Editing a nanobody against glycerol dehydratase

The target is glycerol dehydratase from Thermoanaerobacteraceae, possibly a single domain of it: MSKDEIKKPVVLIYCDTIEGTNIYLKKICEGLEEEGVPFQIQQVEKVEDSVEVLAQNASRNSNLGIGIGVLKNGDCALLQRRLPPNLPIQTLRGEKYDPNLYRNIGINAARLAKNLPLVFA

The starting nanobody, numbered sequentially along its chain, is: EVQLVESGGGLVQAGGFLRLSCELRGSTFSYDSVAWFRQAPGKEREFVAGMLFLDISGEFVKGRFTISRDNAKSTVYLQMSSLKPEDTAIYFCARNSQGVFSRGPEEWAYWGRGTQVTVSS

Here is the predicted structure of the unmutated complex.
């Protein structure tokens, strides 16, 4: 009997809408998958806070302690559970879409989970 | 009850083509992930291709194959081309709920029984 709240050792990705963030999610997930780290995407029904707070909430719910927030405007943040939202590991603003930058967020989320040095594009 | 039914395997000559099908029975799949794995004799089960969410897809493919879906039939396909004898294996379809994705077979909750693909030289 499965339980919806069964914890798995994954990087958590929270978004305001799966359809509206699909192009960002695809690239982030490519980076995570390339590094071989499991991940889970969840849509959050009501996002009233910054993308950094969204990512912090994801990091706190992740057994790996790694969270990513993504908004439909393309804003994205990577946080680790023990850091406050004013100290994100990495952020992107959606005003200029560069798919390699979103892929890099996924790579670095995985590298944090593996305790490897970060790589910036 | 969640069931996965693979079909489309068989004997094919090197350089040939096959299309494997995975019918997803017993649930609504808006947030399900699906993957194909394969296992050759004496080897570990390895990731072949995967798909995030049947309705909003992120696709991950190792090698020469492609993955696609037909939502009306609740079916996911693996398009196999330029087949080689080393592609000989049992091909398994796997599924997760709740948006979980991993290349690791241990992270997948539901599995089909597999379909044999044999590539002769």
């Amino acid at each position: 009997m499965s339980k919806d709240e069964i914890k798995k050792p994954v990087v958590l990705i929270y978004c305001d809408t799966i359809e509206g963030t699909n192009i960002y999610l695809k690239k982030i997930c490519e980076g995570l998958e390339e590094e071989g780290v499991p991940f889970q995407i969840q849509q959050v029904e009501k996002v009233e806070d910054s993308v950094e707070v969204l990512a912090q909430n994801a990091s706190r719910n992740s057994n790996l302690g790694i969270g990513i927030g993504v908004l439909k405007n393309g804003d994205c943040a990577l946080l680790q559970r023990r850091l406050p939202p004013n100290l994100p590991i990495q952020t992107l603003r959606g005003e200029k879409y560069d798919p390699n930058l979103y892929r890099n967020i996924g790579i670095n989320a995985a590298r944090l989970a593996k305790n490897l040095p970060l790589v910036f594009a | 009850e969640v069931q996965l039914v693979e079909s489309g395997g068989g004997l094919v000559q090197a350089g040939g083509f096959l299309r494997l099908s995975c019918e997803l029975r017993g649930s609504t799949f808006s947030y399900d992930s699906v993957a194909w794995f394969r296992q050759a004799p004496g080897k570990e089960r390895e990731f072949v291709a995967g798909m995030l969410f049947l309705d909003i897809s992120g696709e991950f493919v190792k090698g020469r194959f492609t993955i696609s879906r037909d939502n009306a039939k609740s079916t996911v396909y693996l398009q196999m081309s330029s087949l080689k004898p080393e592609d000989t294996a049992i091909y398994f379809c796997a599924r997760n709920s709740q948006g979980v994705f991993s290349r690791g077979p241990e992270e997948w909750a539901y599995w089909g029984r597999g379909t044999q693909v044999t590539v002769s030289s």

All structures and binding changes here are computed predictions, not measurements.

The first mutant changes the nanobody's CDR3 serine 102 to arginine; relative to the starting design, predicted binding deteriorates sharply. Ser102 rests against the target's Pro38, whereas with arginine the model finds no reliable docking arrangement. There may be too little room here for a long side chain.

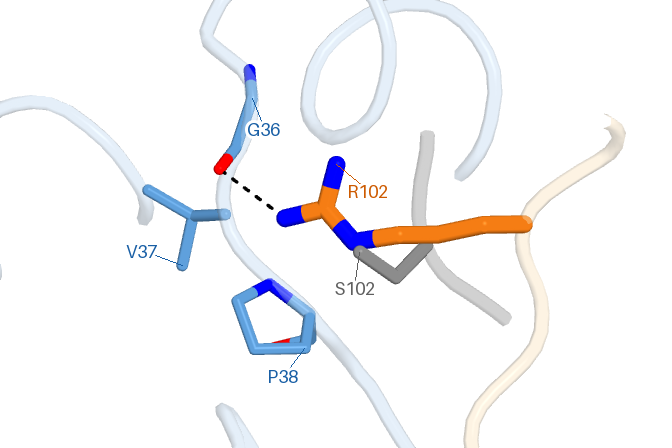
Serine 102 to arginine near target Gly36, Val37 and Pro38, with the old side chain gray, the new one orange and target residues blue. These views use one predicted model apiece and draw its polar contacts as dashes; the discussion ignores those that don't recur across predictions.

Should CDR3 glutamate 107 become leucine, recognition of the target is expected to improve greatly. Glu107 only grazes the target's Lys8 and Pro9, while leucine settles against Lys8 and Pro38. Lysine's hydrocarbon stem and proline's ring plausibly suit a nonpolar partner. This mutant becomes the parent, the best design so far and the base for further edits.

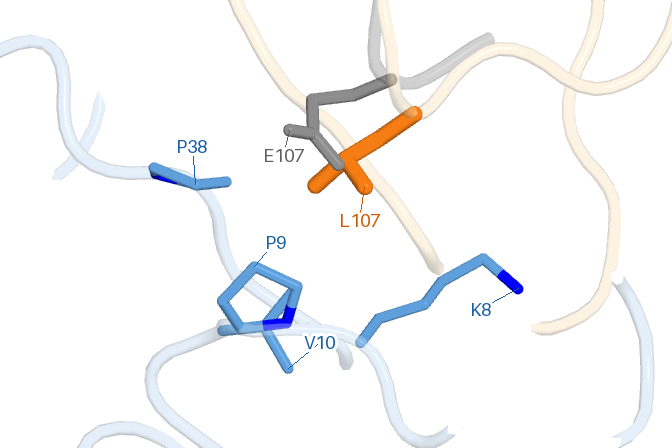
Glutamate 107 to leucine, with target Lys8, Pro9, Val10 and Pro38.

With CDR2 isoleucine 56 changed to leucine and CDR3 valine 100 to isoleucine, predicted recognition is about equal to the parent's. Position 56 trades hydrophobic contacts with target Ile18, Leu25 and Ile41 for glancing ones with Asn22 and Lys26. Position 100 keeps target Lys8 and Gln40. The contacts do not explain why the lost packing costs so little, and neither edit is kept.

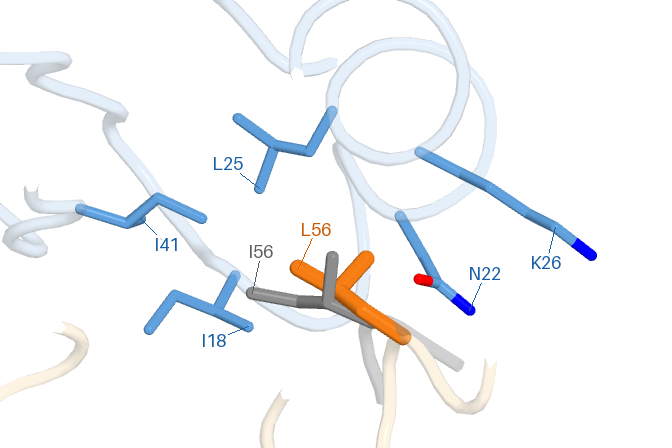
Isoleucine 56 to leucine, with target Ile18, Asn22, Leu25, Lys26 and Ile41.

Changing serine 102 to leucine and leucine 107 to methionine greatly destabilizes the modelled complex. Both parent residues touch the target's Pro38, and the mutant has no dependable pose. Crowding at 102 would fit the arginine result, but the paired edits cannot be separated.

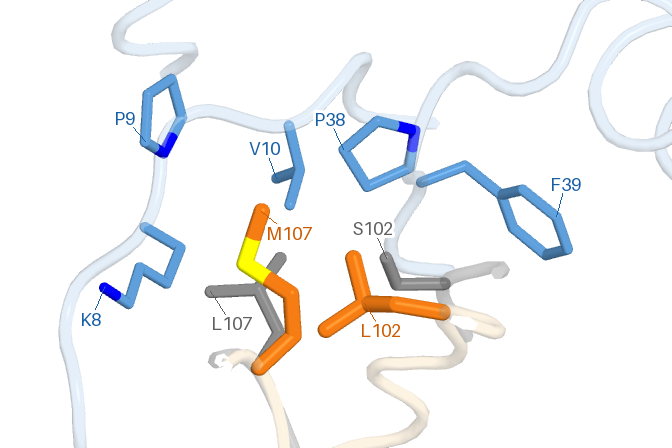
Serine 102 to leucine and leucine 107 to methionine, with target Lys8, Val10, Pro38 and Phe39.

Next is leucine 107 to valine; against the parent, predicted binding falls steeply. The shorter valine retains target Pro38 but loses Lys8, as does the nanobody's Val100. New contacts elsewhere, with target Asn22 and Asp4, do not compensate. Position 107 seems to need reach as well as nonpolar character.

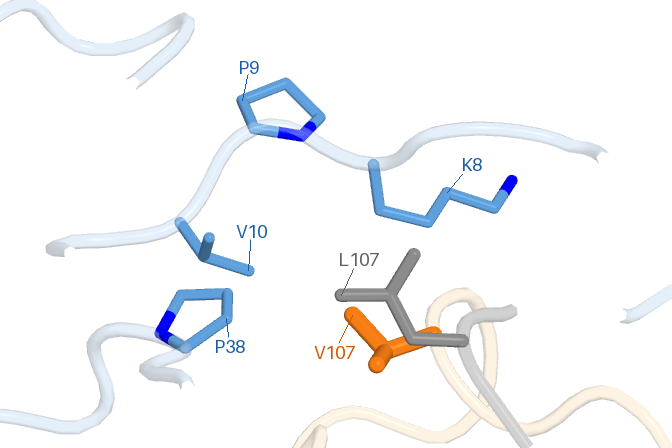
Leucine 107 to valine, with target Lys8, Pro9, Val10 and Pro38.

If CDR2 leucine 52 becomes alanine and CDR3 glycine 99 becomes tyrosine, recognition is expected to deteriorate greatly. Leu52 lies against target Cys29 and Phe39, while alanine just brushes Phe39. Tyr99 reaches target Ile18 and Ile41 but lacks the backbone hydrogen bonding that glycine has with Ile41. Either loss could be responsible.

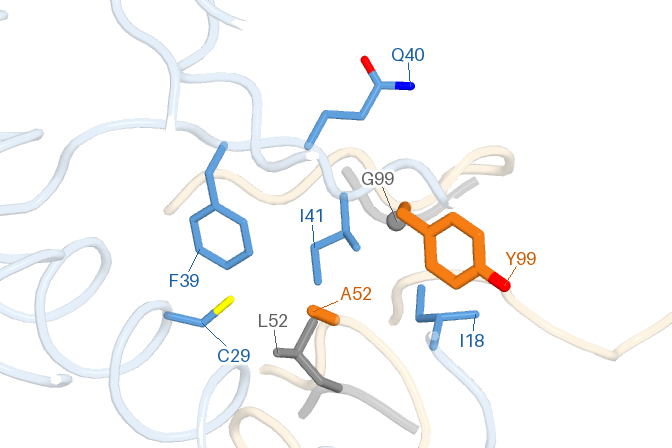
Leucine 52 to alanine and glycine 99 to tyrosine, with target Ile18, Cys29, Phe39 and Ile41.

In the CDR2 aspartate 55 to arginine mutant, predicted recognition is poorer than the parent's. Asp55 sits near the like charge of target Glu19, so a charge reversal might look helpful, but it also makes a backbone hydrogen bond with target Asn22. Arginine finds no steady partner and the pose shifts. The nanobody loses its Gly99 bond to target Ile41 and its Arg103 salt bridge to target Glu33, which may account for the decline.

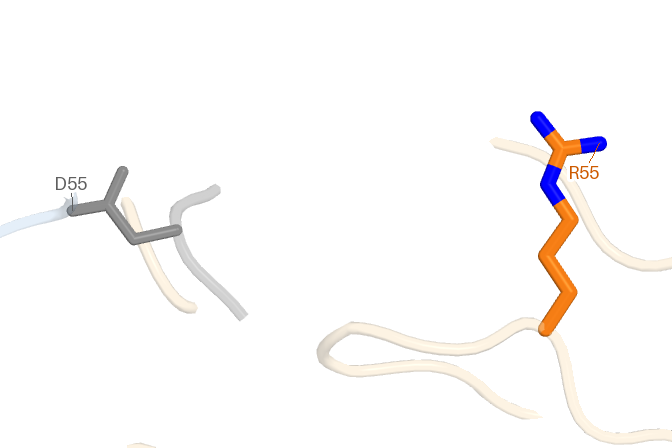
Aspartate 55 to arginine, with the old binder laid onto the new pose and no target residue close enough to draw.

Turning CDR3 arginine 103 to tyrosine is predicted to destabilize the complex severely. Both side chains lie against the target's Glu33, but only arginine forms a salt bridge with it. The charge pairing, more than the contact alone, appears to be what counts.

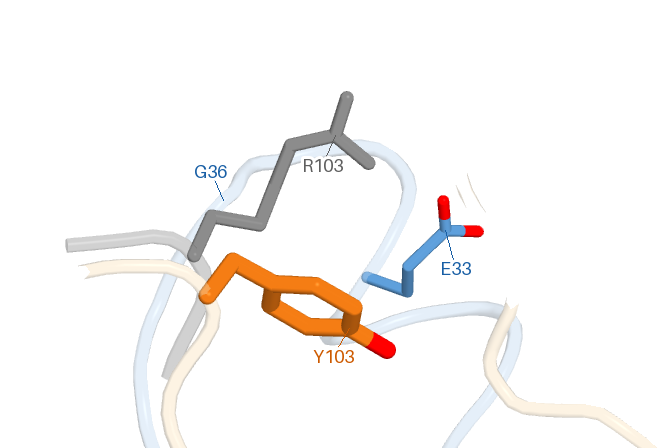
Arginine 103 to tyrosine, with target Glu33 and Gly36.

For CDR3 phenylalanine 101 to methionine, predicted binding weakens relative to the parent. Methionine preserves both the backbone hydrogen bonding and the side-chain contact with target Phe39, so the contacts offer no clear explanation. A rigid aromatic ring may simply fit against Phe39 better than a flexible chain.

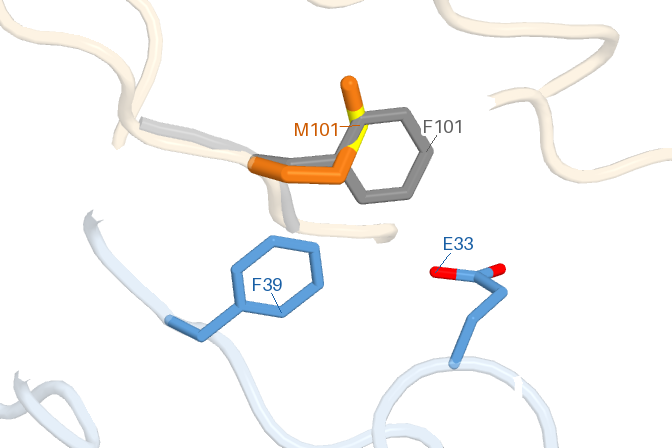
Phenylalanine 101 to methionine, with target Glu33 and Phe39.

Should glycine 99 become serine and serine 102 become leucine, predicted recognition deteriorates greatly. In the parent these residues meet the target's Ile41 backbone and Pro38 respectively; the mutant cannot be placed with confidence. Leu102 is common to this mutant and an earlier one that also loses its pose, making it a suspect without clearing Ser99.

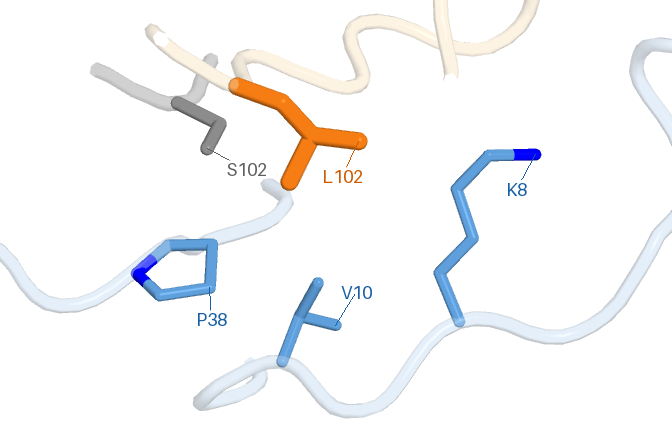
Serine 102 to leucine, with target Lys8, Val10 and Pro38.

In the serine 102 to proline mutant, predicted recognition is far poorer than the parent's. Again a defined contact with target Pro38 gives way to an uncertain pose. Proline restricts the backbone right beside the nanobody's Phe101, which bonds to the target strand. Together, the edits at 102 suggest a need for a small residue that leaves the backbone unstrained.

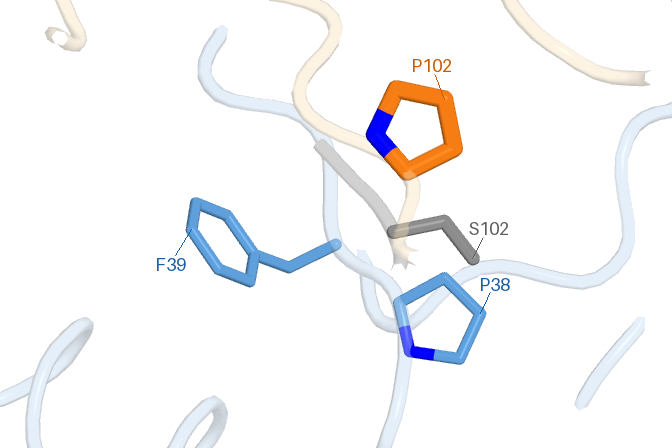
Serine 102 to proline, with target Pro38 and Phe39.

Changing phenylalanine 53 to tryptophan and glycine 58 to phenylalanine, both in CDR2, stabilizes the modelled complex. Neither position holds a steady contact in the parent. Trp53 now lies against target Ile18 and Ile41 and hydrogen bonds to the Ile18 backbone, a natural role for a ring bearing an NH group. Phe58 covers Cys29, Glu30 and Glu33 on a target helix, along with Phe39. Both add plausible packing, so neither can take sole credit. The pair joins Leu107 in the new parent.

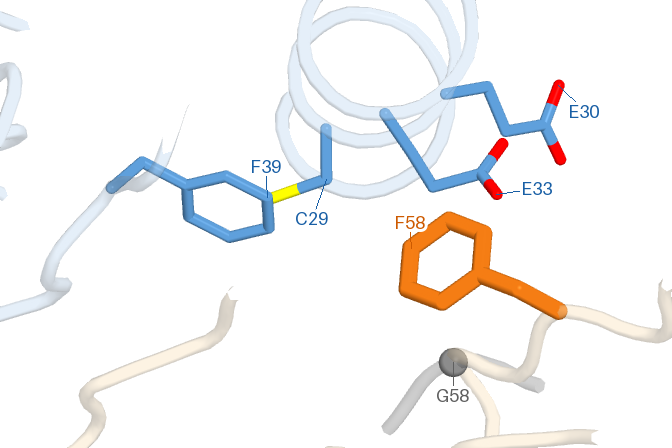
Glycine 58 to phenylalanine, with the old binder laid onto the new pose and target Cys29, Glu30, Glu33 and Phe39.

Then comes aspartate 55 to glycine; compared with the new parent, predicted binding declines. Asp55 now only skims target Thr21 and Lys26, and glycine has no lasting contact. So small a loss hardly explains the result. Since arginine also fares worse, aspartate may help hold CDR2 in shape.

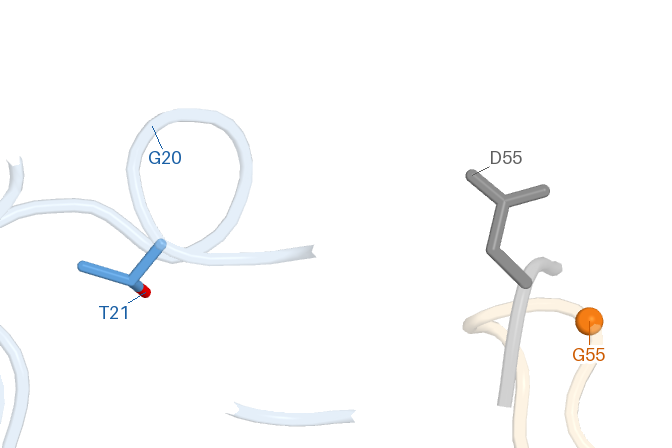
Aspartate 55 to glycine, with target Gly20 and Thr21.

If leucine 52 becomes threonine and leucine 107 becomes tyrosine, recognition is expected to worsen. Thr52 still touches target Phe39. Tyr107 keeps target Lys8 and Pro38, adds Pro9 and Val10, and hydrogen bonds to the Pro9 backbone, replacing leucine's backbone bond with Lys8. Meanwhile the nanobody's Tyr31 loses target Ile18 and its Val100 loses Lys8. This mutant alone cannot show which edit is costly.

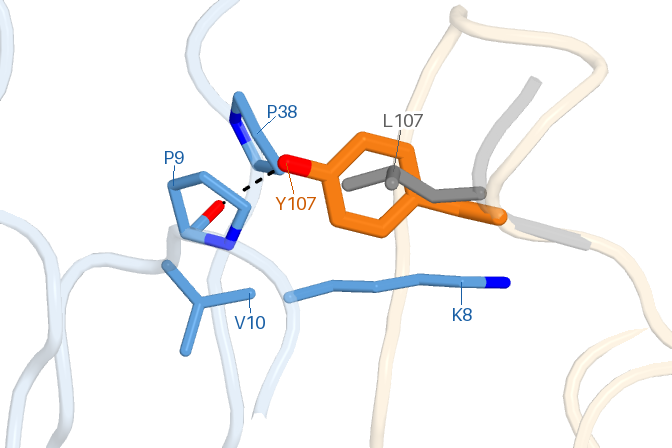
Leucine 107 to tyrosine, with target Lys8, Pro9, Val10 and Pro38.

With CDR3 glycine 104 changed to arginine and leucine 107 to tyrosine, predicted recognition roughly matches the parent's. Arg104 reaches target Pro38, where glycine has no steady contact, and Tyr107 again spreads over Lys8 to Val10 and Pro38. However, the nanobody's Ser97, Val100 and Arg103 lose contacts with target Asp4, Lys8 and Glu33 respectively. Gains and losses may cancel, and the parent stays.

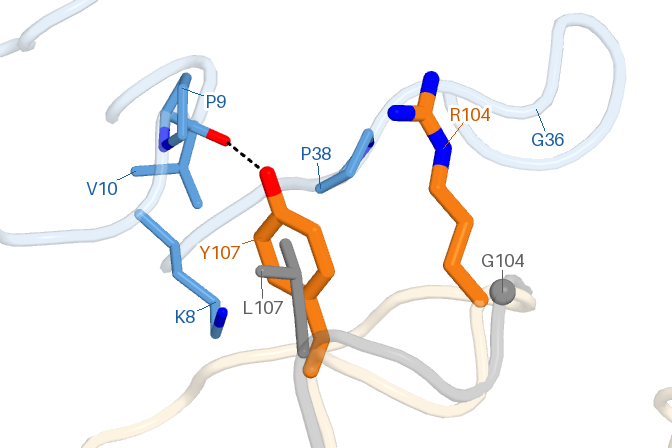
Glycine 104 to arginine and leucine 107 to tyrosine, with target Lys8, Pro9, Val10, Gly36 and Pro38.

On its own, leucine 107 to tyrosine leaves the modelled complex about as stable as before. Tyrosine spans target Lys8 and Pro38 as leucine does, adding Val10 and the Pro9 backbone bond, while the nanobody's Val100 and Ala109 lose packing with target Lys8 and Lys3. Leucine is retained. By comparison, Arg104 looks roughly neutral, and Thr52 is the likely cost in its pair, perhaps because it is smaller and more polar than leucine.

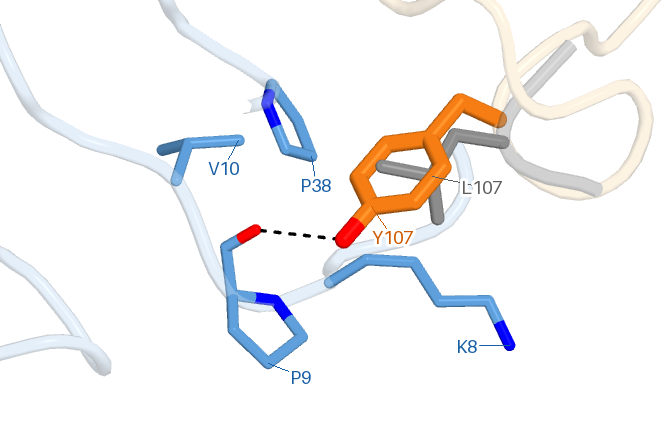
Leucine 107 to tyrosine, with target Lys8, Pro9, Val10 and Pro38.

For isoleucine 56 to glutamine together with CDR3 tyrosine 110 to asparagine, predicted binding deteriorates. Ile56 nestles against target Leu25, Lys26 and Cys29, of which polar glutamine keeps only Lys26. Asn110 gives up tyrosine's contact with target Asp4, and the nanobody's Ser97 and Ala109 lose contacts with Asp4 and Lys3. Either site could contribute.

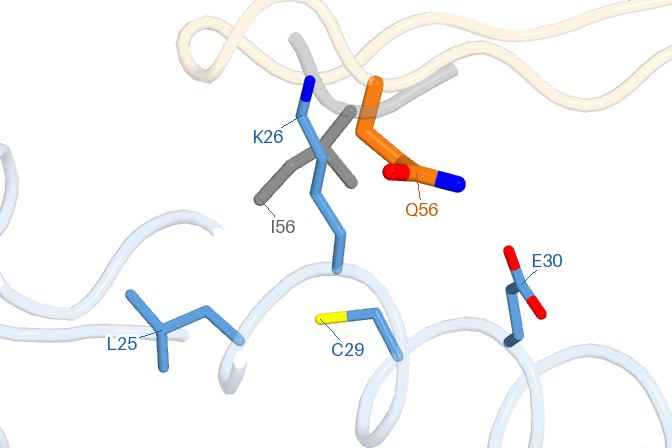
Isoleucine 56 to glutamine, with target Leu25, Lys26, Cys29 and Glu30.

The best design overall carries glutamate 107 to leucine, phenylalanine 53 to tryptophan and glycine 58 to phenylalanine. It is predicted to bind far better than the start, with a confidently modelled interface: EVQLVESGGGLVQAGGFLRLSCELRGSTFSYDSVAWFRQAPGKEREFVAGMLWLDISFEFVKGRFTISRDNAKSTVYLQMSSLKPEDTAIYFCARNSQGVFSRGPELWAYWGRGTQVTVSS

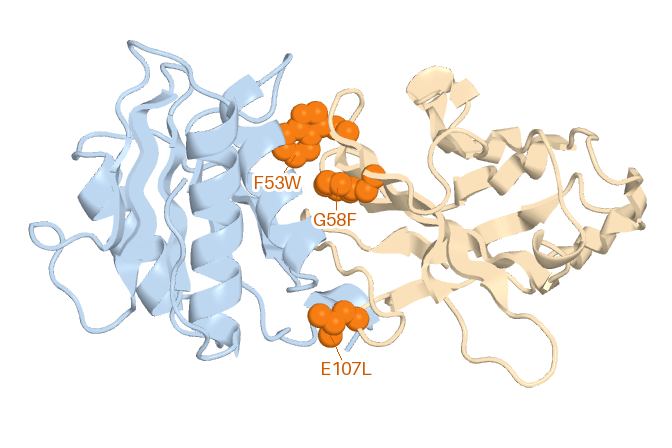
The final complex, with the target pale blue, the binder pale orange and side chains that differ from the start as orange spheres.

Against this target, the predictions favor a CDR3 whose backbone, at Gln98, Gly99 and Phe101, pairs with the target strand from Phe39 to Ile41. They favor an aromatic ring at binder position 101, a small serine at 102 and a positive arginine at 103 facing target Glu33. Position 107 needs an uncharged side chain long enough to span target Lys8 and Pro38, such as leucine or tyrosine.

In CDR2, they favor the aromatic pair Trp53 and Phe58, covering target Ile18, Ile41 and the helix around Cys29, with Asp55 retained. Evidence from paired edits also supports sizeable nonpolar residues at 52 and 56, and perhaps Tyr110 beside target Asp4. The changes to avoid are bulk or proline at 102, glutamate or a short side chain at 107, loss of the charge at 103, and probably anything that disturbs the backbone pairing.